Minibinder variants against a bacterial DUF488 family protein

Target, a bacterial DUF488 family protein: MTSGRRSSSSSGGGTRRLETSPGFAVRRVYDPPLPDDGLRVLVDRLWPRGLSKDAARVDLWLRDIAPSDALRQWYGHDPARWDEFRRRYFAELEAHREQLEALRQRARRERITLLFGARDKERNNAVALLSFLESLRR

Starting binder: QETEEEARERRLRIFLRYLREARAQGGLPADLFFALMTLKSFLTFDRDVRESMRRQENGEDDDDEQ

Predicted complex (target, then binder):
């Protein structure tokens, strides 16, 4: 995981400032929102248990982009199934190519943080979705 | 007999179909397409949150990972 130092500026006439780099990020929805998150996009099928709308600070809930209920239930967050989960999820994502291309184009101009609920920060649908988005136009 | 909610969903599906067709034909800038594709999320957000919470509380949806 590459980590970059966020450049910040405190100059300003007393109003709130947002300085965000364009591009995608992936964060767990249960982690506290950061100023640098930009557009916060939930890509889970289910709303995160125990979080109010106010606490989650989700700007856009793309439920249709999340894995299908059948795929989610089959995966069950089993690490042994990760490779097959990715293959099946990418196949589902093909039905949304136009929307995902548009999302990728938007990310050239602003930060878009993909939010997930899973405890496994390395093997989850948001990480897989990011890989798919990065593969577009390659 | 279609409920009011079902009619709204059917009309939304029609809107999204026309939007995708316009994008595929090259007549719709990507930024505008993105904005209009998010409209479904905006229109259904509060209801979808409520229903998802309700289904999980009733055991109709299972999520052990959170």
């Amino acid at each position: 995981m590459t980590s970059g130092r966020r450049s910040s500026s405190s100059s300003g006439g007393g109003t709130r400032r947002l300085e965000t780099s364009p591009g995608f990020a992936v964060r767990r929805v249960y982690d506290p929102p950061l100023p640098d998150d930009g557009l916060r996009v939930l890509v889970d099928r289910l709303w995160p248990r125990g979080l109010s709308k106010d606490a989650a600070r989700v700007d856009l809930w793309l439920r249709d982009i999340a894995p299908s209920d059948a795929l989610r239930q089959w995966y069950g967050h089993d690490p042994a199934r990760w490779d097959e989960f990715r293959r099946r999820y990418f196949a589902e994502l093909e039905a949304h190519r136009e929307q995902l291309e548009a999302l990728r184009q938007r990310a050239r101009r602003e930060r878009i943080t993909l939010l997930f609920g899973a405890r496994d920060k390395e093997r989850n649908n948001a990480v897989a979705l990011l890989s798919f988005l990065e593969s577009l136009r390659r | 007999q279609e409920t009011e909610e079902e009619a709204r969903e059917r009309r939304l599906r029609i809107f999204l179909r026309y939007l995708r067709e316009a994008r595929a034909q090259g007549g719709l800038p990507a930024d505008l397409f993105f904005a209009l594709m998010t409209l479904k999320s905006f229109l259904t957000f509060d209801r979808d949150v409520r229903e998802s919470m309700r289904r999980q509380e009733n055991g109709e949806d299972d999520d052990d990972e959170q």

All structures and binding outcomes below were predicted computationally, and none was measured.

1. The edits p.Val49Ala and p.Asp63Ala left computed binding about the same, so the starting binder remained the current lead. In the binder's second helix, the smaller Ala49 still touched target Trp47 and Lys53 but no longer reached Trp61. Ala63, in the binder's tail, settled against target Leu46.

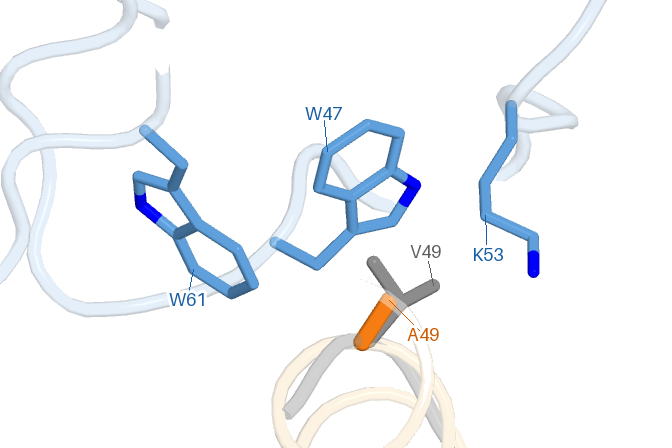
The p.Val49Ala edit beside target Trp47, Lys53 and Trp61, with the old side chain gray, the new one orange and target residues blue. In every panel, a dashed line is a polar contact in that particular model; only those that persist from model to model count as bonds in the text.

2. Together, p.Lys40Arg and p.Ser41Val were neither favored nor disfavored by the calculation. Binder position 40 lost its salt bridge to target Asp64. Binder Val41 could not make serine's hydrogen bond to the target Trp61 backbone, but it lay against Leu60, Trp61 and Leu62, and this packing may have offset the polar losses.

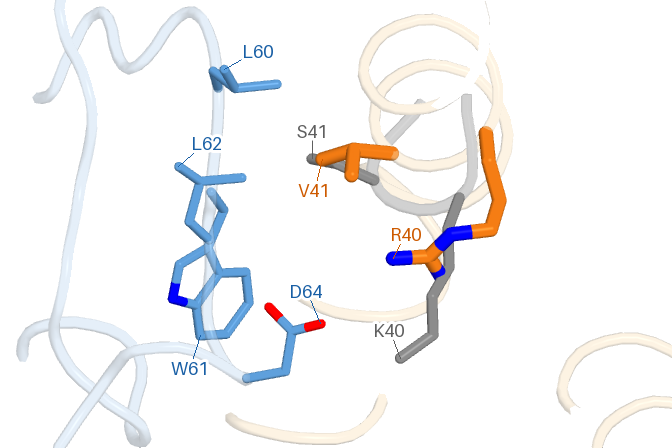
The p.Ser41Val and p.Lys40Arg edits with target Leu60, Trp61, Leu62 and Asp64.

3. The variant with p.Thr38Ser and p.Asp46Ile was expected to be a far weaker binder. In the current lead, Thr38 rested on target Leu60 and Asp46 formed a salt bridge with target Lys53, which isoleucine cannot do. The variant could not be placed reliably, so its contacts were unknown, and the trial did not separate the two edits.

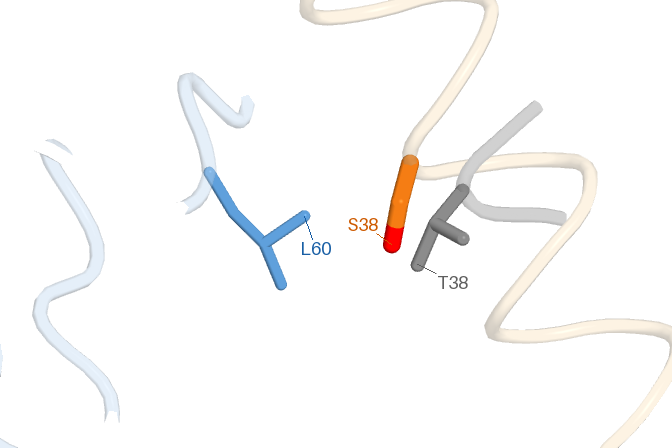
The p.Thr38Ser edit with target Leu60.

4. Predicted binding held steady with p.Phe34Leu and p.Val49Ala. Binder Leu34 met the same target helix residues as phenylalanine, Ala102, Leu103 and Arg106, suggesting that another sizeable hydrophobic side chain could serve there. Binder Ala49 touched only target Trp47, and binder Asp31 lost its salt bridge to target Arg106.

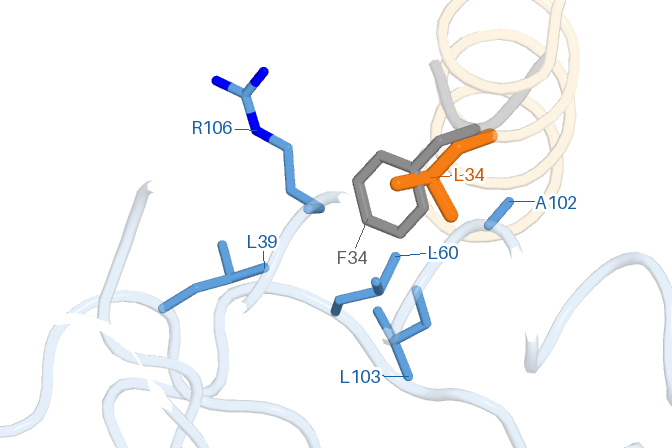
The p.Phe34Leu edit among target Leu39, Leu60, Ala102, Leu103 and Arg106.

5. With p.Asp46Leu and p.Asp63Thr, computed binding went down sharply, and no dependable bound structure emerged. Binder Asp63 had only grazed the target and had tolerated alanine in trial 1. As in trial 3, a hydrophobic residue had replaced binder Asp46, making the loss of its pairing with target Lys53 the likelier cause.

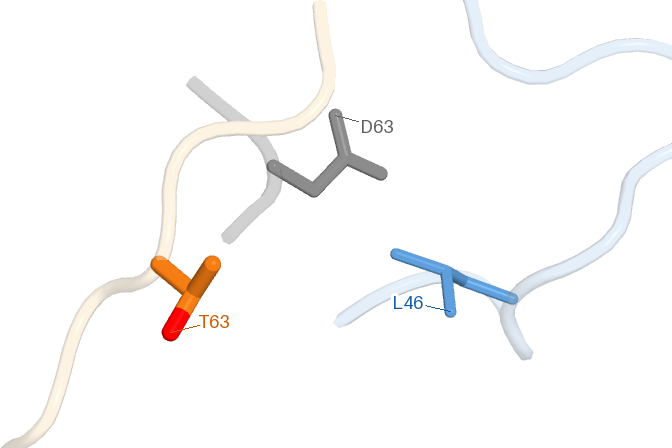
The p.Asp63Thr edit near target Leu46, with the variant overlaid on the earlier design's pose.

6. Combining p.Val49Leu and p.Ser52Ile gave a poorer predicted binder. Binder Leu49 kept valine's partners, while Ile52 exchanged serine's hydrogen bond to the target Trp47 backbone for packing against Trp61 and Arg63. Binder Met53 also came away from target Trp47. A looser hold on that tryptophan may have explained the decline, although neither edit was tested alone.

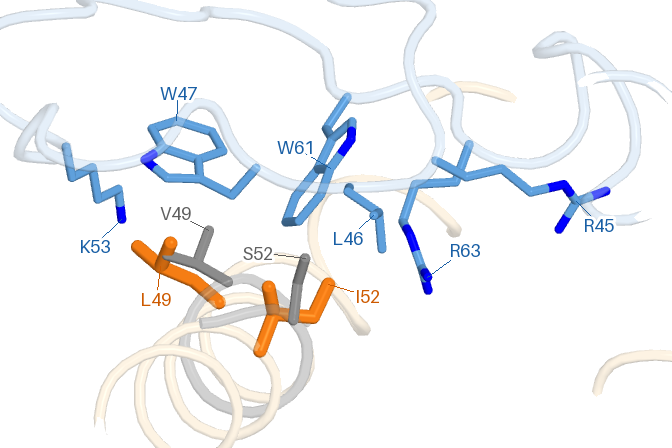
The p.Val49Leu and p.Ser52Ile edits with target Trp47, Lys53, Trp61 and Arg63.

7. The edits p.Thr38Ser and p.Arg50Glu were predicted to boost binding, and both entered the current lead. Binder Ser38 stayed against target Leu60 and added a hydrogen bond to Gln99. Binder Arg50 had had no consistent partner, and Glu50 only brushed target Lys53, though a negative charge may have suited that lysine's surroundings better. Either edit could have been responsible.

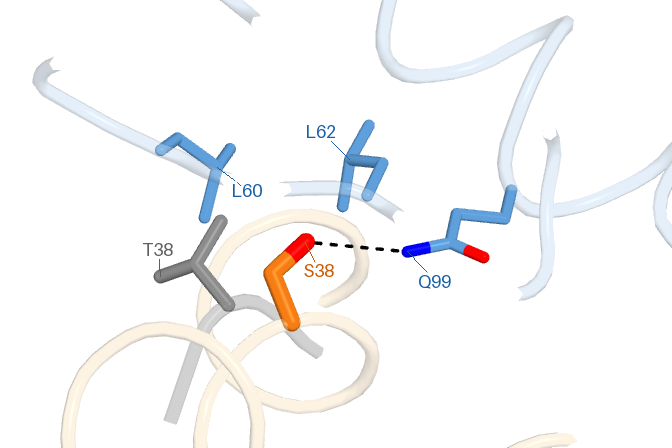
The p.Thr38Ser edit with target Leu60, Leu62 and Gln99.

8. Computed binding went up with p.Ser38Thr and p.Glu65Lys, and this variant became the current lead. The restored binder Thr38 kept target Leu60 but gave up the bond to Gln99. Binder Glu65 had only skimmed the target, whereas Lys65 lay against target Tyr30 and hydrogen-bonded through its backbone to Arg28. The binder also shifted, and its first helix gained contacts: Glu4 paired with target Lys53, Arg10 paired with target Asp59, and Ile14 leaned on that same aspartate. The gain may have owed more to this repositioning than to either new side chain's own contacts.

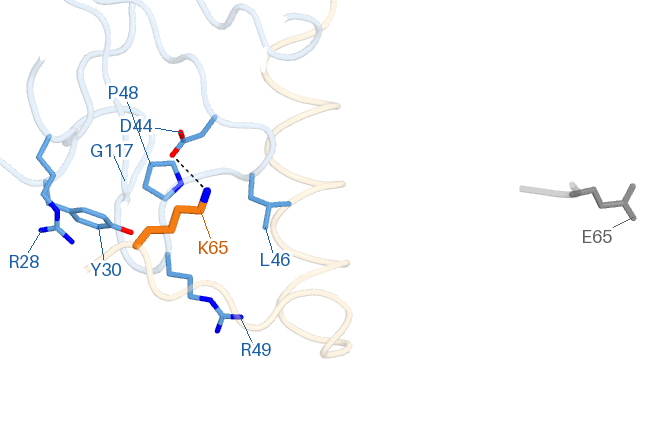
The p.Glu65Lys edit near target Arg28, Tyr30 and Gly117, with the old binder overlaid on the new pose.

9. On its own, p.Asp64Gln made no appreciable difference to predicted binding. This binder tail residue traded a glancing contact with target Gly117 for an equally faint one with Leu46, so there was apparently little to lose or gain.

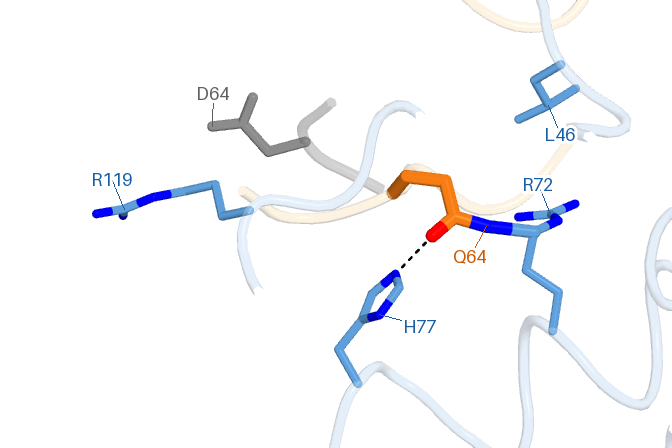
The p.Asp64Gln edit with target Leu46, Arg72, His77 and Arg119.

10. The calculation disfavored p.Arg10His. Binder Arg10 had formed a salt bridge with target Asp59, despite sitting near the positive Arg57. The shorter, mostly neutral histidine made only a hydrogen bond to Asp59, suggesting that the charge pair was worth more than any relief from repulsion.

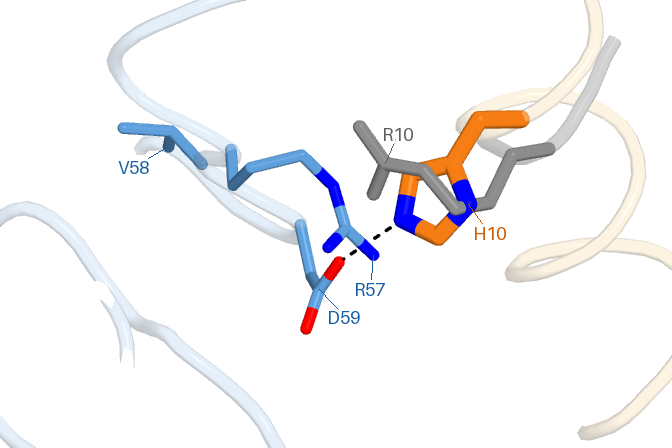
The p.Arg10His edit with target Arg57, Val58 and Asp59.

11. The p.Phe33Ile variant was expected to be a stronger binder and became the current lead. Binder Ile33 kept the ring's contacts with target Glu98 and Gln99 and added Ala102. Nearby, binder Ala30 reached target Gln105 and binder Phe34 reached target Leu60. The compact, branched side chain probably let the two helices fit together more closely.

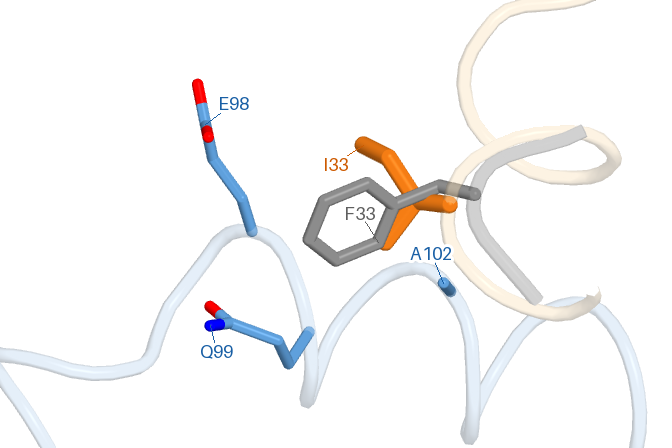
The p.Phe33Ile edit with target Glu98, Gln99 and Ala102.

12. Computed binding stayed level after p.Asp63Trp. Binder Asp63 had by then formed a salt bridge with target Arg72, and tryptophan lay against that arginine instead. Aromatic rings can interact well with arginine, so one contact may have stood in for the other.

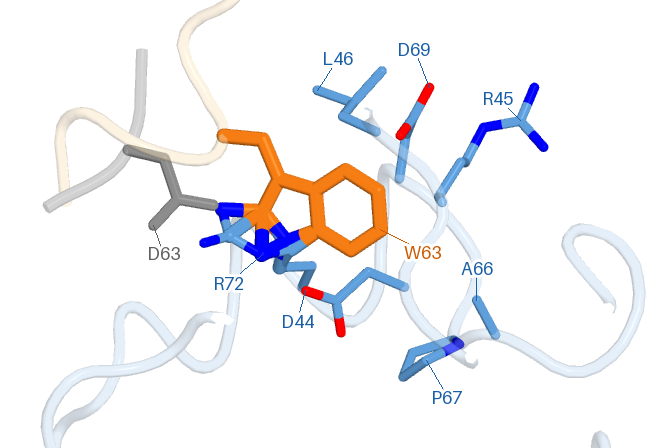
The p.Asp63Trp edit with target Leu46, Asp69 and Arg72.

13. Tried again on the current lead, p.Asp64Gln gave a comparable predicted binder. Binder Asp64 had touched and hydrogen-bonded to target His77, and Gln64 made the same kinds of contact with target Tyr30. The tail seemed able to switch partners at little cost.

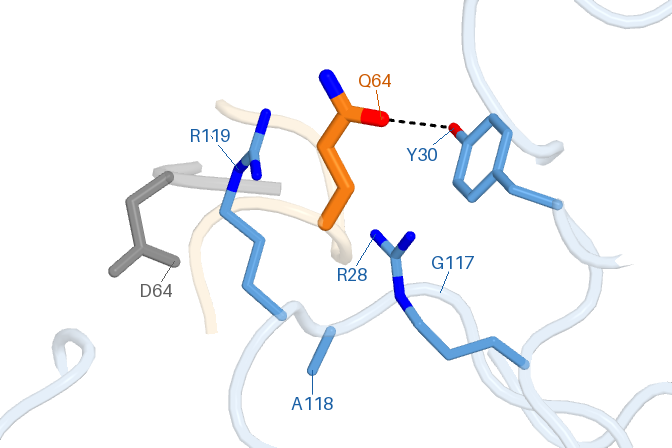
The p.Asp64Gln edit near target Arg28, Tyr30 and Arg119, with the old binder overlaid on the new pose.

14. The calculation was indifferent to p.Asp61Arg with p.Asp64Asn. Binder position 61 lost its salt bridge to target Arg72 and its hydrogen bond to Gln73, and the new arginine sat near the like-charged target Arg49. Binder Glu60 took over both lost interactions, which may have compensated. Binder Asn64 stayed on target His77 and bonded to the Gly76 backbone.

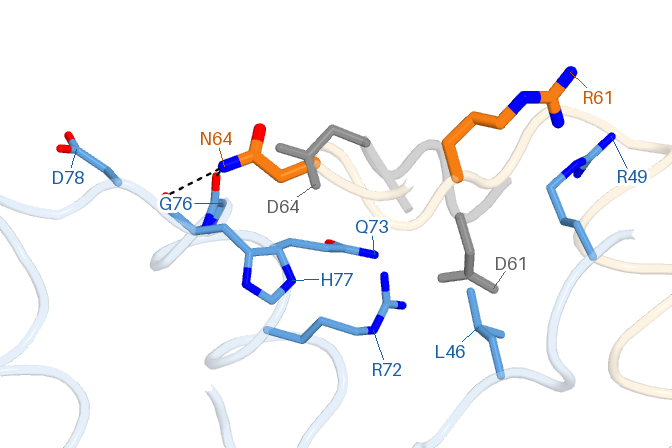
The p.Asp61Arg and p.Asp64Asn edits with target Arg49, Arg72, Gln73, Gly76 and His77.

15. With p.Met53Leu and p.Glu60Asn, predicted binding was essentially unchanged. Binder Leu53 covered target Trp47 as methionine had, consistent with either hydrophobic side chain sufficing. Binder Glu60 had scarcely reached target Gln73, and Asn60 found no regular partner.

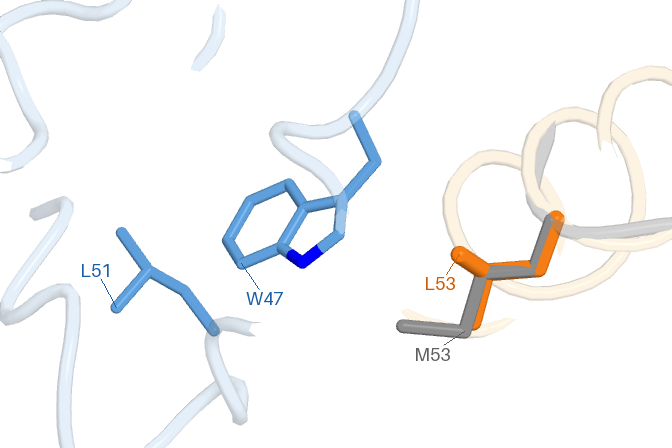
The p.Met53Leu edit with target Trp47 and Leu51.

16. The pair p.Asp31Phe and p.Phe34Ser was predicted to diminish binding greatly. Binder Asp31 had formed salt bridges with target Arg106 and Arg109, whereas Phe31 made no lasting contact. Binder Phe34 had nestled among target Leu39, Leu60, Ala102, Leu103 and Arg106, a largely hydrophobic patch that the small, polar serine hardly reached. Binder Arg17 and Tyr18 also lost their bonds to target Glu110. Both the vacated patch and the missing charge plausibly contributed, but their shares could not be separated.

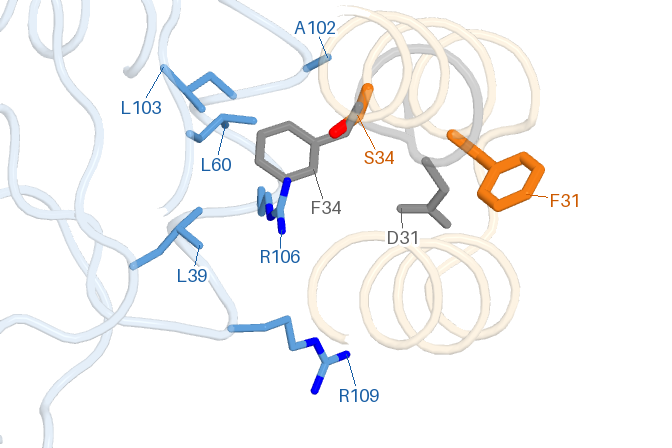
The p.Phe34Ser and p.Asp31Phe edits with target Leu39, Leu60, Ala102, Leu103, Arg106 and Arg109.

17. The variant carrying p.Val49Ala and p.Lys65Glu was expected to bind about as well as the current lead. Binder Ala49 again lost target Trp61. Binder position 65 moved from target Ala118 to His77 and made a backbone-to-backbone hydrogen bond with Arg119, while binder Glu50 gained a salt bridge to target Lys53. Lysine at position 65 thus appeared dispensable, at least in this combination.

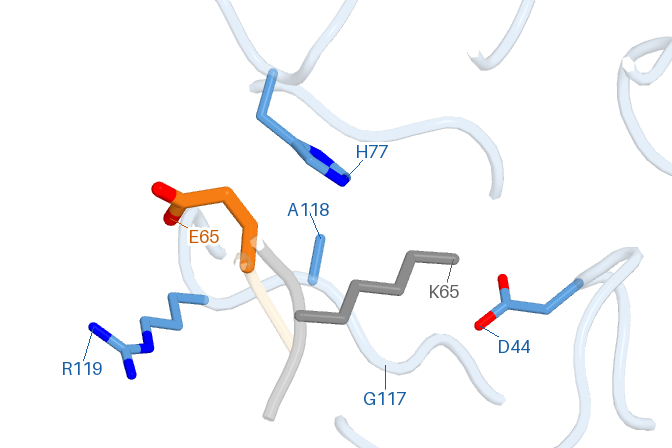
The p.Lys65Glu edit with target His77, Gly117, Ala118 and Arg119.

18. Computed binding hardly moved with p.Ala30Tyr and p.Val49Leu. The binder's new Tyr30 kept target Ala102 and Gln105 and extended to Glu98 and Glu101. However, binder Leu49 lost target Trp61 and, as in trial 6, binder Met53 left target Trp47. The gains and losses may have cancelled.

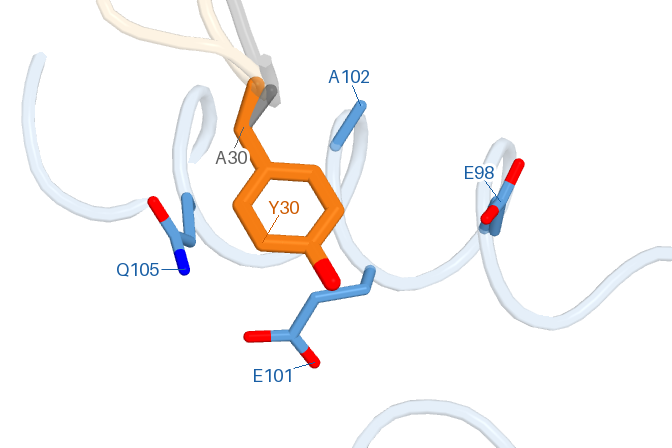
The p.Ala30Tyr edit with target Glu98, Glu101, Ala102 and Gln105.

The best design overall was the current lead from trial 11, a far better predicted binder than the start, with a confidently modelled interface. It carried p.Phe33Ile, p.Arg50Glu and p.Glu65Lys, with position 38 back to threonine.

Final binder: QETEEEARERRLRIFLRYLREARAQGGLPADLIFALMTLKSFLTFDRDVEESMRRQENGEDDDDKQ

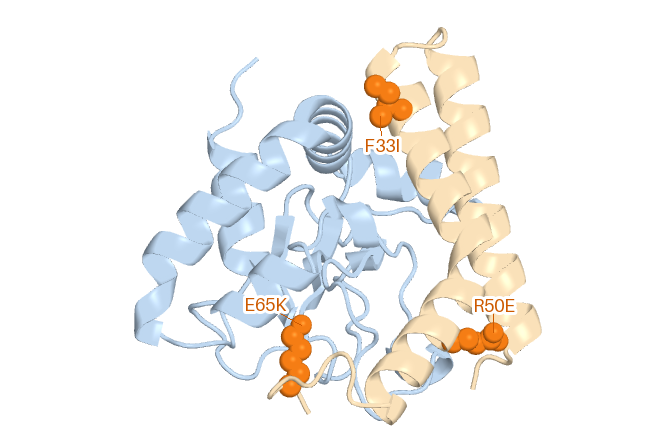
The whole final complex, with the target pale blue, the binder pale orange and the side chains that differ from the start as orange spheres.

The predictions favored a binder whose second helix laid hydrophobic side chains on the target and met its basic residues with acidic ones. At binder position 33, isoleucine was preferred to phenylalanine against target Glu98, Gln99 and Ala102, the only gain traced to a single edit. Binder position 34 appeared to need a large hydrophobic residue, phenylalanine or leucine, with Asp31 nearby facing target Arg106 and Arg109. Binder Phe45, which was never varied, joined Val49 and Met53 around target Trp47, where alanine at 49 and leucine at 53 were tolerated. The calculations also favored keeping binder Arg10 opposite target Asp59 and, judging from paired edits, binder Asp46 opposite target Lys53 and binder Ser52 bonded to the target Trp47 backbone.

The changes to avoid, by these predictions, were histidine at binder position 10, the joint loss of Asp31 and Phe34, and probably a hydrophobic residue at 46 or isoleucine at 52. Binder tail positions 60, 61, 63 and 64 accepted varied side chains without predicted benefit, so the packing and charge pairs of the two helices appeared to matter most.